The binder covers a mostly helical surface of a SUF system NifU family Fe-S cluster assembly protein from a Chloroflexota bacterium. This surface combines hydrophobic side chains near the N-terminus, acidic residues on neighboring helices, and a loop containing glycine and proline.

The target sequence, possibly one domain of the protein: MSTLYTEIIQDAYKHPAHRGELPEHTHAFEDENPLCGDTLRIEVVVEDGAIADARFQGRGCAISQASAELMLDRMIGQSVDEVSVLNREVVLEELGIPSISPARLKCALLSIEVLKRAVIKDF

The starting binder, a nanobody (VHH): QVQLVESGGGLVQAGGSLRLSCAASESIRSFRLVGWFRQAPGPEREFVATIRGLYGSTYYRNSVKGRFTISRDNAKNTVYLQMNNMKPEDTAVYYCAALVIIDESLGIDEDYWGQGTQVTVSS

Structure prediction before any mutation:
Amino acid sequence: MSTLYTEIIQDAYKHPAHRGELPEHTHAFEDENPLCGDTLRIEVVVEDGAIADARFQGRGCAISQASAELMLDRMIGQSVDEVSVLNREVVLEELGIPSISPARLKCALLSIEVLKRAVIKDF
Amino acid sequence: QVQLVESGGGLVQAGGSLRLSCAASESIRSFRLVGWFRQAPGPEREFVATIRGLYGSTYYRNSVKGRFTISRDNAKNTVYLQMNNMKPEDTAVYYCAALVIIDESLGIDEDYWGQGTQVTVSS
Repeated sequence: MSTLYTEIIQDAYKHPAHRGELPEHTHAFEDENPLCGDTLRIEVVVEDGAIADARFQGRGCAISQASAELMLDRMIGQSVDEVSVLNREVVLEELGIPSISPARLKCALLSIEVLKRAVIKDF
Repeated sequence: QVQLVESGGGLVQAGGSLRLSCAASESIRSFRLVGWFRQAPGPEREFVATIRGLYGSTYYRNSVKGRFTISRDNAKNTVYLQMNNMKPEDTAVYYCAALVIIDESLGIDEDYWGQGTQVTVSS
């Protein structure tokens, strides 16, 4: 049993820096994980092909919310092109976990699924 | 068996700086993550900052972001915590800790902890 990644996940869940609204957003997307019922909305300001700022909102388990916090923290300041290379391995590395049940994996991956759609879906 | 040795703790006035070091007996890149945790007088140990072993991405507790910087020197197997603009509430025993994957297919991992180094911030 490891306490390290559970404490990181709990801190990101309880004290997120990137939770909230971004009224000036240029891009947004919202989706739901049908397996665990978690919802996630991501709002992004894209400037000159880079993510200038981002926020998330939603309800769900600590894993899905911590994943959103960690992935937004990683991606703010990066090119939107860097979003396209985000995958399962990156998400698991950021969360610090070696493996995860299939159901929990879907919760963890919701962050990058929504973020990828947000940065290319400007209606 | 991974061994972690902290150094660099001490007494500092508010607004001052300290740099903590964590020397590891094995390659930092082989750790899933390594980071700093602290225990103040009181009930809870809390997360401070982490750096991922392979990719080097960092994550910080929100209250230290902008003041603390975690870094690594892979050639020396050492992780650092640069603490600037320190406050009395940063007073704690600081622990270095590492997560090692023992068997990825079975999801088996193990935490290793240093002995801690005292940091005291006077007003």

All structures and binding effects here are computed, not measured. Numbering runs sequentially along each chain, without an antibody scheme, and residues belong to the binder unless marked as the target's. Each round modifies the baseline, the best design so far.

## Round 1: R52S

With R52S, predicted binding comes out weaker than for the starting baseline. In CDR2, R52 forms a salt bridge with target E94 and hydrogen-bonds to the backbone of target E93 and E94. Serine probably cannot reach them, though the variant has no reliable pose.

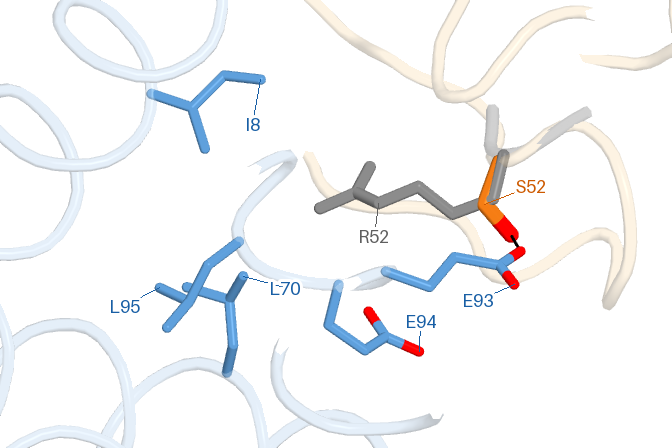
R52S near target E93 and E94, with the old side chain gray, the new one orange and target residues blue. Throughout, dashed lines are the polar contacts of just the one model drawn; the description keeps to bonds found in a majority of the models.

## Round 2: L33I/I101A

Following L33I/I101A, the modelled complex is less stable. L33 in CDR1 rests against target L4 and I8, and I101 in CDR3 against target P98. Either substitution could loosen hydrophobic packing, but their effects cannot be separated and the variant's placement is uncertain.

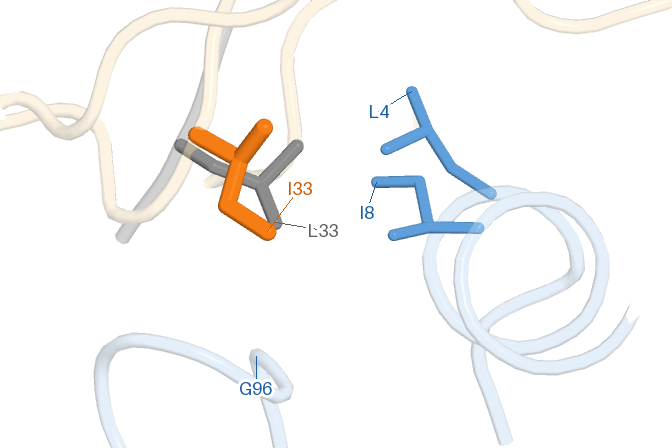
L33I beside target L4, I8 and G96.

## Round 3: L99P

L99P has essentially no predicted effect on binding and is not kept. This CDR3 position trades target G96 for target L4 and Y5, while R32 loses its salt bridge to target E93. The gains and losses may cancel.

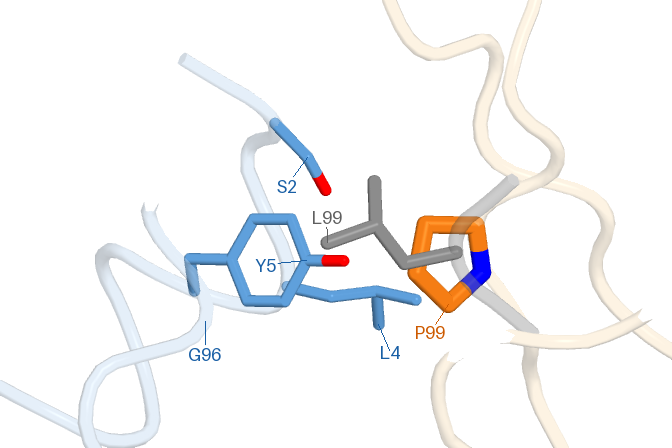
L99P with target S2, L4, Y5 and G96.

## Round 4: Y59F

What Y59F produces is far weaker predicted binding. Y59 in CDR2 lies against target A12, E69, L70 and D73, hydrogen-bonding to that glutamate. No dependable pose emerges, but phenylalanine lacks only the hydroxyl, which suggests that this bond matters greatly.

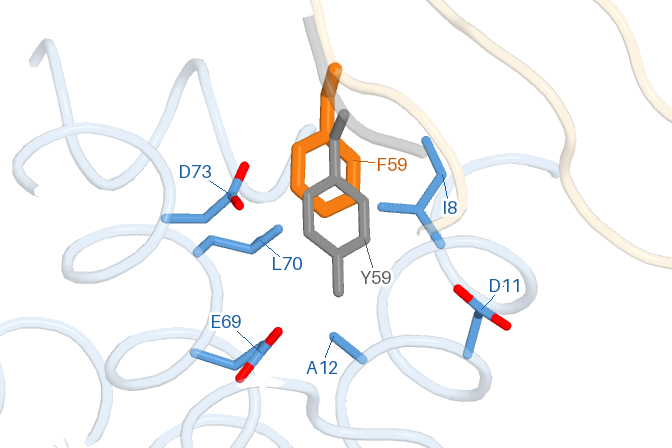
Y59F among target A12, E69, L70 and D73.

## Round 5: L33V

With L33V, computed binding comes out far weaker than for the baseline. Valine is shorter and branches closer to the backbone, so it may fail to reach target L4 and I8. The structure is too uncertain to confirm this.

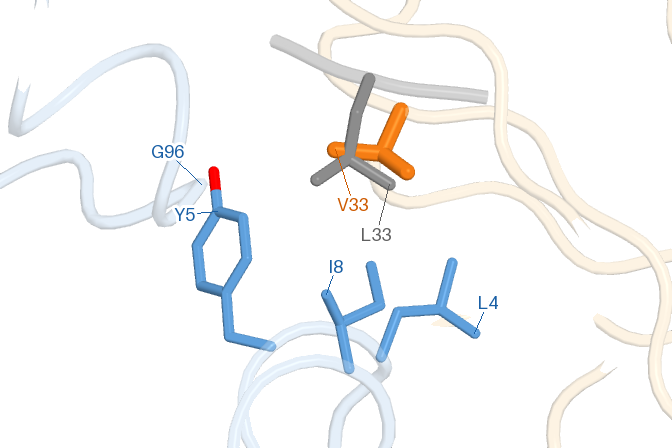
L33V facing target L4, Y5 and I8.

## Round 6: T58N

Following T58N, the complex is predicted to be more stable, and this becomes the baseline. Both side chains at this CDR2 position only graze target D73. Elsewhere, L99 gains contact with target S2 and R32 loses target E93 and G96, which does not readily explain the improvement.

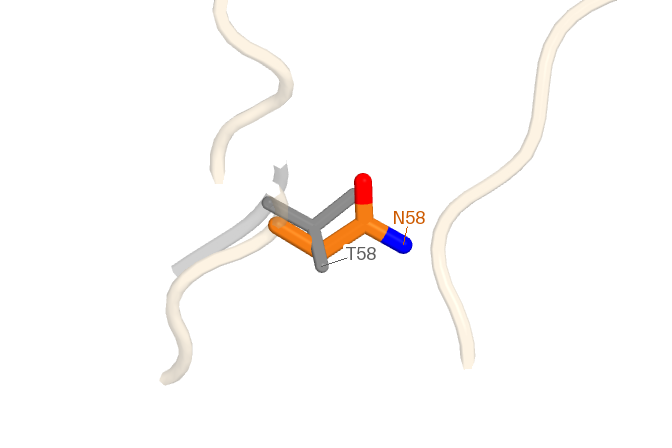
T58N, with no target residue close enough to draw.

## Round 7: Y59M

Y59M is strongly unfavorable for predicted binding. Methionine offers neither the ring nor the hydroxyl that bonds to target E69. Their loss is a plausible cause, although the binder cannot be placed with confidence.

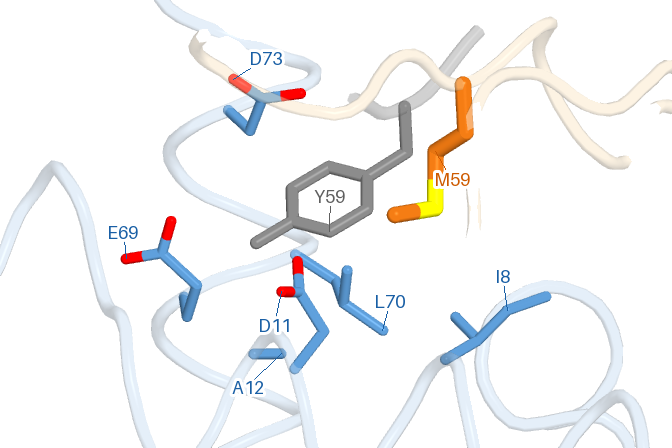
Y59M near target E69, L70 and D73.

## Round 8: D111R

D111R produces far weaker modelled binding. D111 in CDR3 hydrogen-bonds to target S2 and the backbone of target T3, at the start of a helix, where exposed amides generally welcome a carboxylate. A long, positive arginine probably suits this spot poorly, and it yields no trustworthy pose.

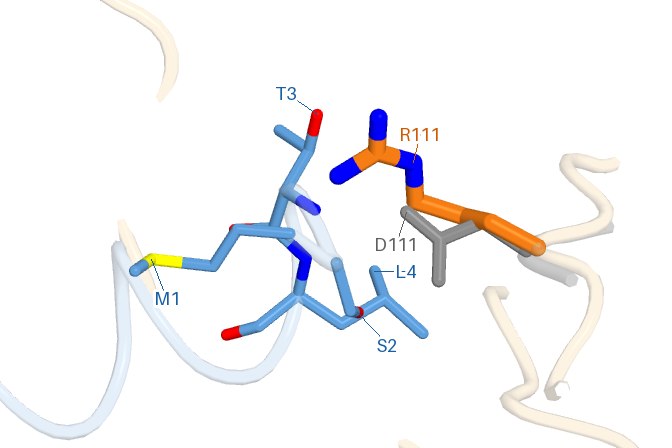
D111R laid onto the earlier design's pose, beside target M1, S2, T3 and L4.

## Round 9: L54F/Y55F

With L54F/Y55F in CDR2, binding is expected to be weaker than for the baseline. Position 54 skims target E93 either way, whereas F55 loses the tyrosine's steady contact with it. That loss may contribute, but neither substitution is tested alone.

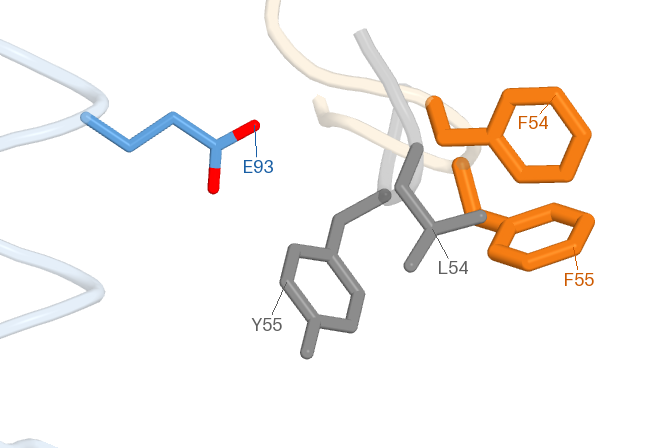
L54F/Y55F next to target E93.

## Round 10: E104D

Following E104D, the computed complex is more stable, so the substitution joins T58N in the baseline. Neither acid at this CDR3 position touches the target consistently. Y59 loses contact with target A12 and D111 with target S2, leaving the gain unexplained.

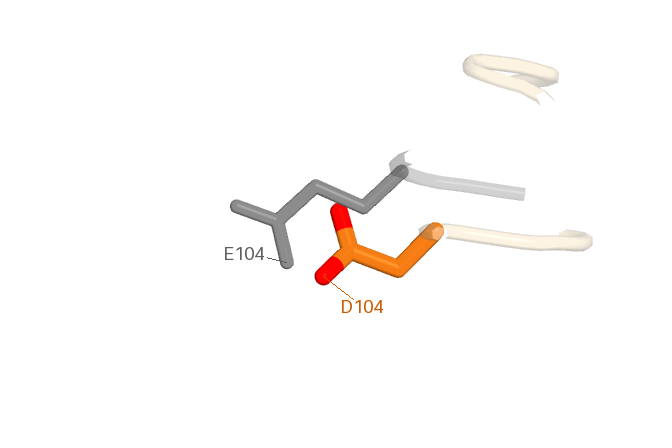
E104D, with the old binder laid onto the new pose and no target residue near enough to draw.

## Round 11: L33F

L33F is predicted to be strongly unfavorable for binding. Phenylalanine meets target L4, Y5 and I8 just as leucine does, and contacts are even added elsewhere. The larger ring may fit awkwardly, but the contacts themselves do not account for the drop.

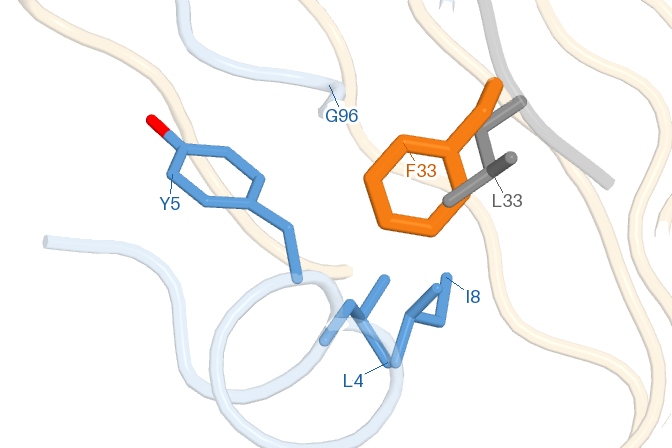
L33F against target L4, Y5 and I8.

## Round 12: G56F/Y59L

What G56F/Y59L produces is far weaker computed binding. F56 in CDR2 adds packing against target R74, E93 and E94, but L59 keeps only target L70 and loses the bond to target E69. L33 also parts from target L4 and I8. The earlier substitutions of Y59 make its loss a likely cause, though G56F may contribute.

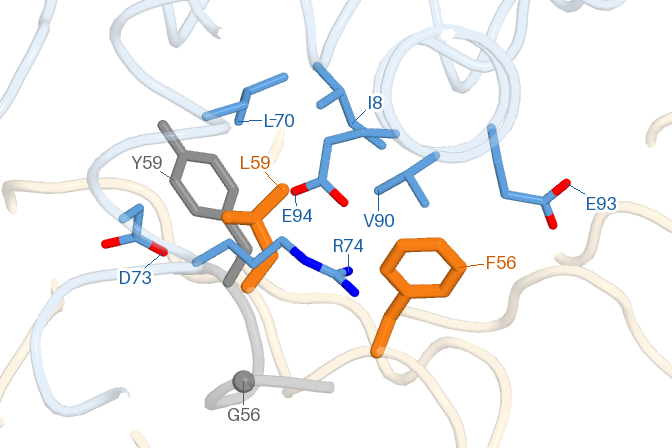
G56F/Y59L with target L70, D73, R74, E93 and E94.

## Round 13: R52F/L99Y

With R52F/L99Y, predicted binding comes out stronger, and both substitutions enter the baseline. Beforehand, R52 pairs with target D73 and E94 but also sits near the positive target R74. F52 instead lies against target Y5 and E94, possibly relieving that repulsion, and S57 gains a hydrogen bond to target R74. Y99 keeps the leucine's contacts with target S2 and Y5. Neither substitution can be credited alone.

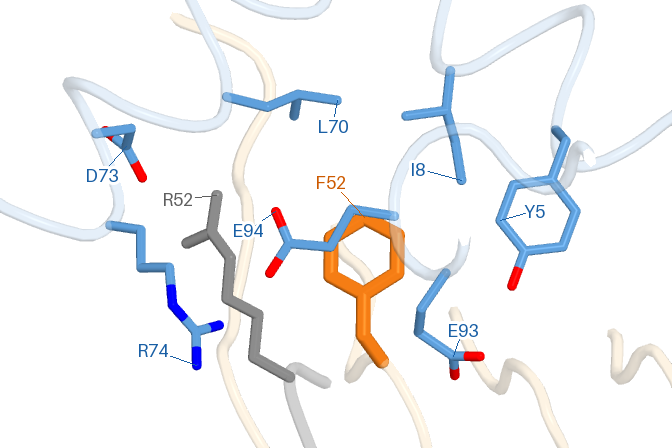
R52F among target Y5, D73, R74 and E94.

## Round 14: F52K/L54Y

Following F52K/L54Y, the modelled complex is less stable. K52 gains a salt bridge and a hydrogen bond to target E94. However, position 54 loses its backbone hydrogen bond to target E93, R32 its salt bridge to the same residue, and S57 its bond to target R74. These losses may outweigh the new charge pair.

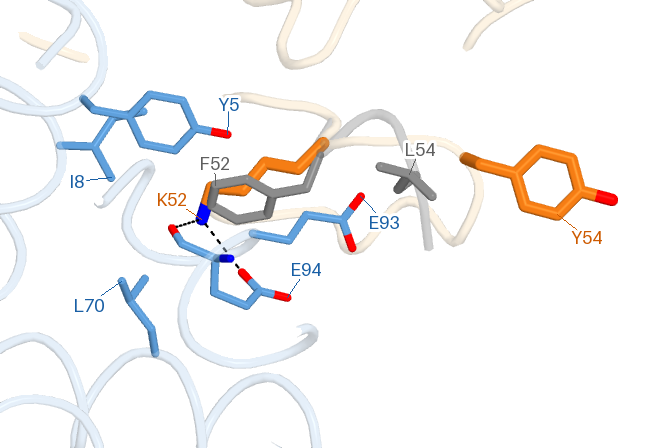
F52K/L54Y near target Y5, E93 and E94.

## Round 15: S57R/D111S

S57R/D111S is about neutral for predicted binding and is not carried forward. R57 forms salt bridges with target D73 and E94, at the price of approaching target R74. S111 still hydrogen-bonds to target S2 but loses the backbone of target T3. The substitutions may offset each other, or each may matter little.

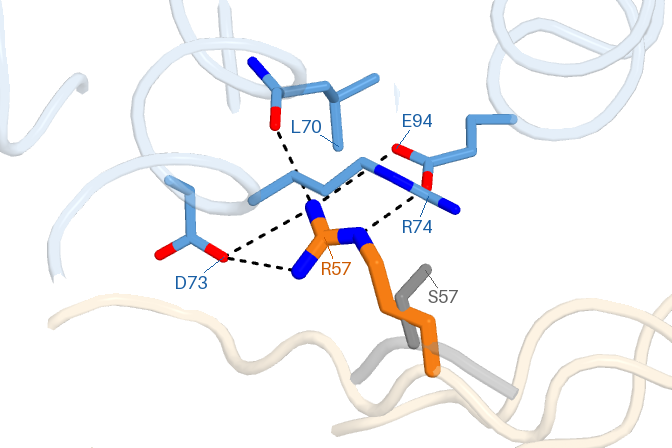
S57R beside target L70, D73, R74 and E94.

## Round 16: L33F

On the present baseline, L33F leaves computed binding roughly unaltered and is not kept. The ring touches target G96 as well as target L4, Y5 and I8, while F52 shifts from target Y5 to target I8. The contrast with round 11 suggests that tolerance for this ring depends on positions 52 and 99.

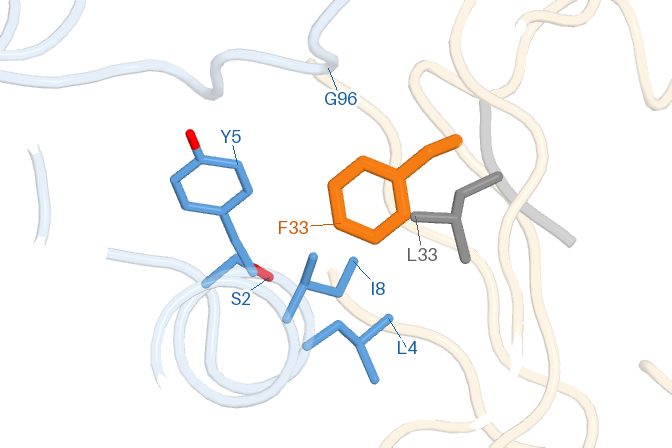
L33F with target L4, Y5, I8 and G96.

## Round 17: R32N

With R32N, predicted binding comes out far weaker than for the baseline. R32 in CDR1 makes a salt bridge to target E93 and a backbone hydrogen bond to target Y5, whereas N32 has no lasting contact. L54 and S57 also lose bonds to target E93 and E94, so the arginine may help seat CDR2.

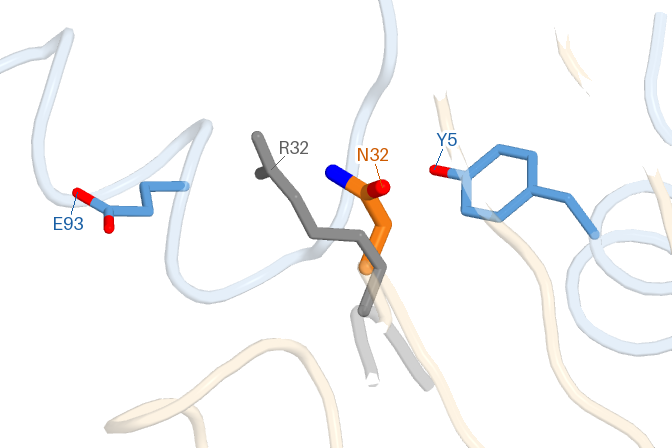
R32N near target Y5 and E93.

## Round 18: F52R/Y99Q

Following F52R/Y99Q, the complex is predicted to be more stable, and both substitutions are kept. The restored R52 forms a salt bridge with target E94 and hydrogen-bonds to its backbone. Q99 lies against target S2, L4 and Y5, adding hydrogen bonds to target S2 and the backbone of target Y5 and G96. This design differs from the round 10 baseline only by L99Q, so the net gain since then points to glutamine, probably through its amide's ability to both donate and accept hydrogen bonds.

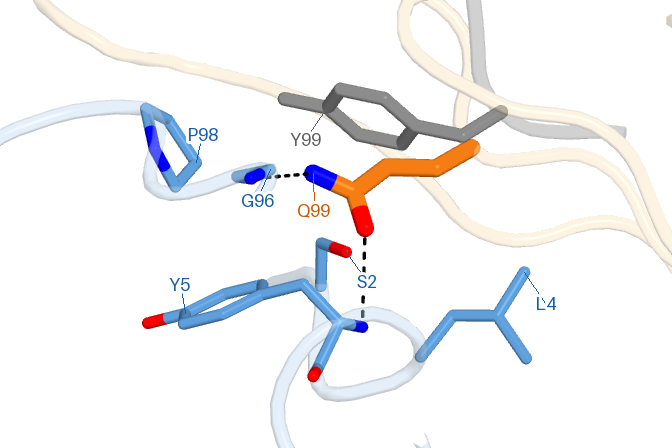
Y99Q among target S2, L4, Y5, G96 and P98.

## The resulting design

The best design is that of round 18. It carries T58N/L99Q/E104D and is predicted to bind far better than the start, with a confidently modelled interface.

Its sequence: QVQLVESGGGLVQAGGSLRLSCAASESIRSFRLVGWFRQAPGPEREFVATIRGLYGSNYYRNSVKGRFTISRDNAKNTVYLQMNNMKPEDTAVYYCAAQVIIDDSLGIDEDYWGQGTQVTVSS

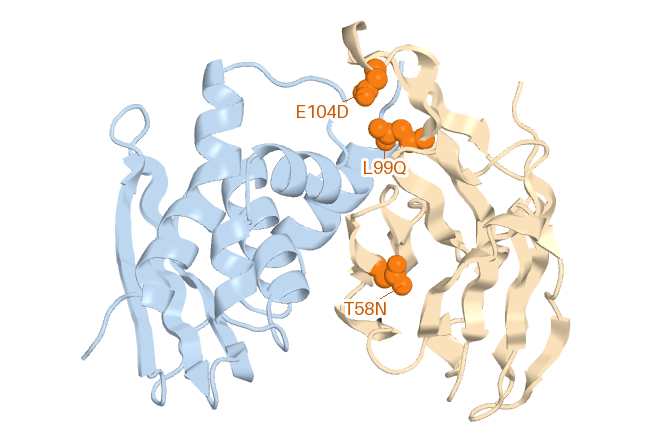
The final complex, with the target pale blue, the binder pale orange and the side chains of T58N/L99Q/E104D as orange spheres.

## What this target wants

The predictions favor hydrophobic cover for target L4, Y5 and I8, supplied by L33 with framework F37, F47 and W113. Leucine is the safest choice at 33, where valine fares badly and phenylalanine is tolerated in only one background. Beside this patch, they favor side chains that hydrogen-bond to the target's backbone: glutamine at 99 and aspartate at 111.

On the acidic helices, the predictions favor tyrosine at 59 for target E69, and arginine at 52 for target E94, although phenylalanine also serves there alongside Y99. Framework R45, R61 and K65 pair with target E7, D11 and D73, respectively. Arginine is preferred at 32, where it ends up against target G96 and P98. N58 and D104 are favored without a clear structural reason.

The changes to avoid are replacing Y59, shortening R32 to asparagine or R52 to serine, and putting arginine at 111. Extra salt bridges do not reliably improve predicted binding, even on this acidic surface.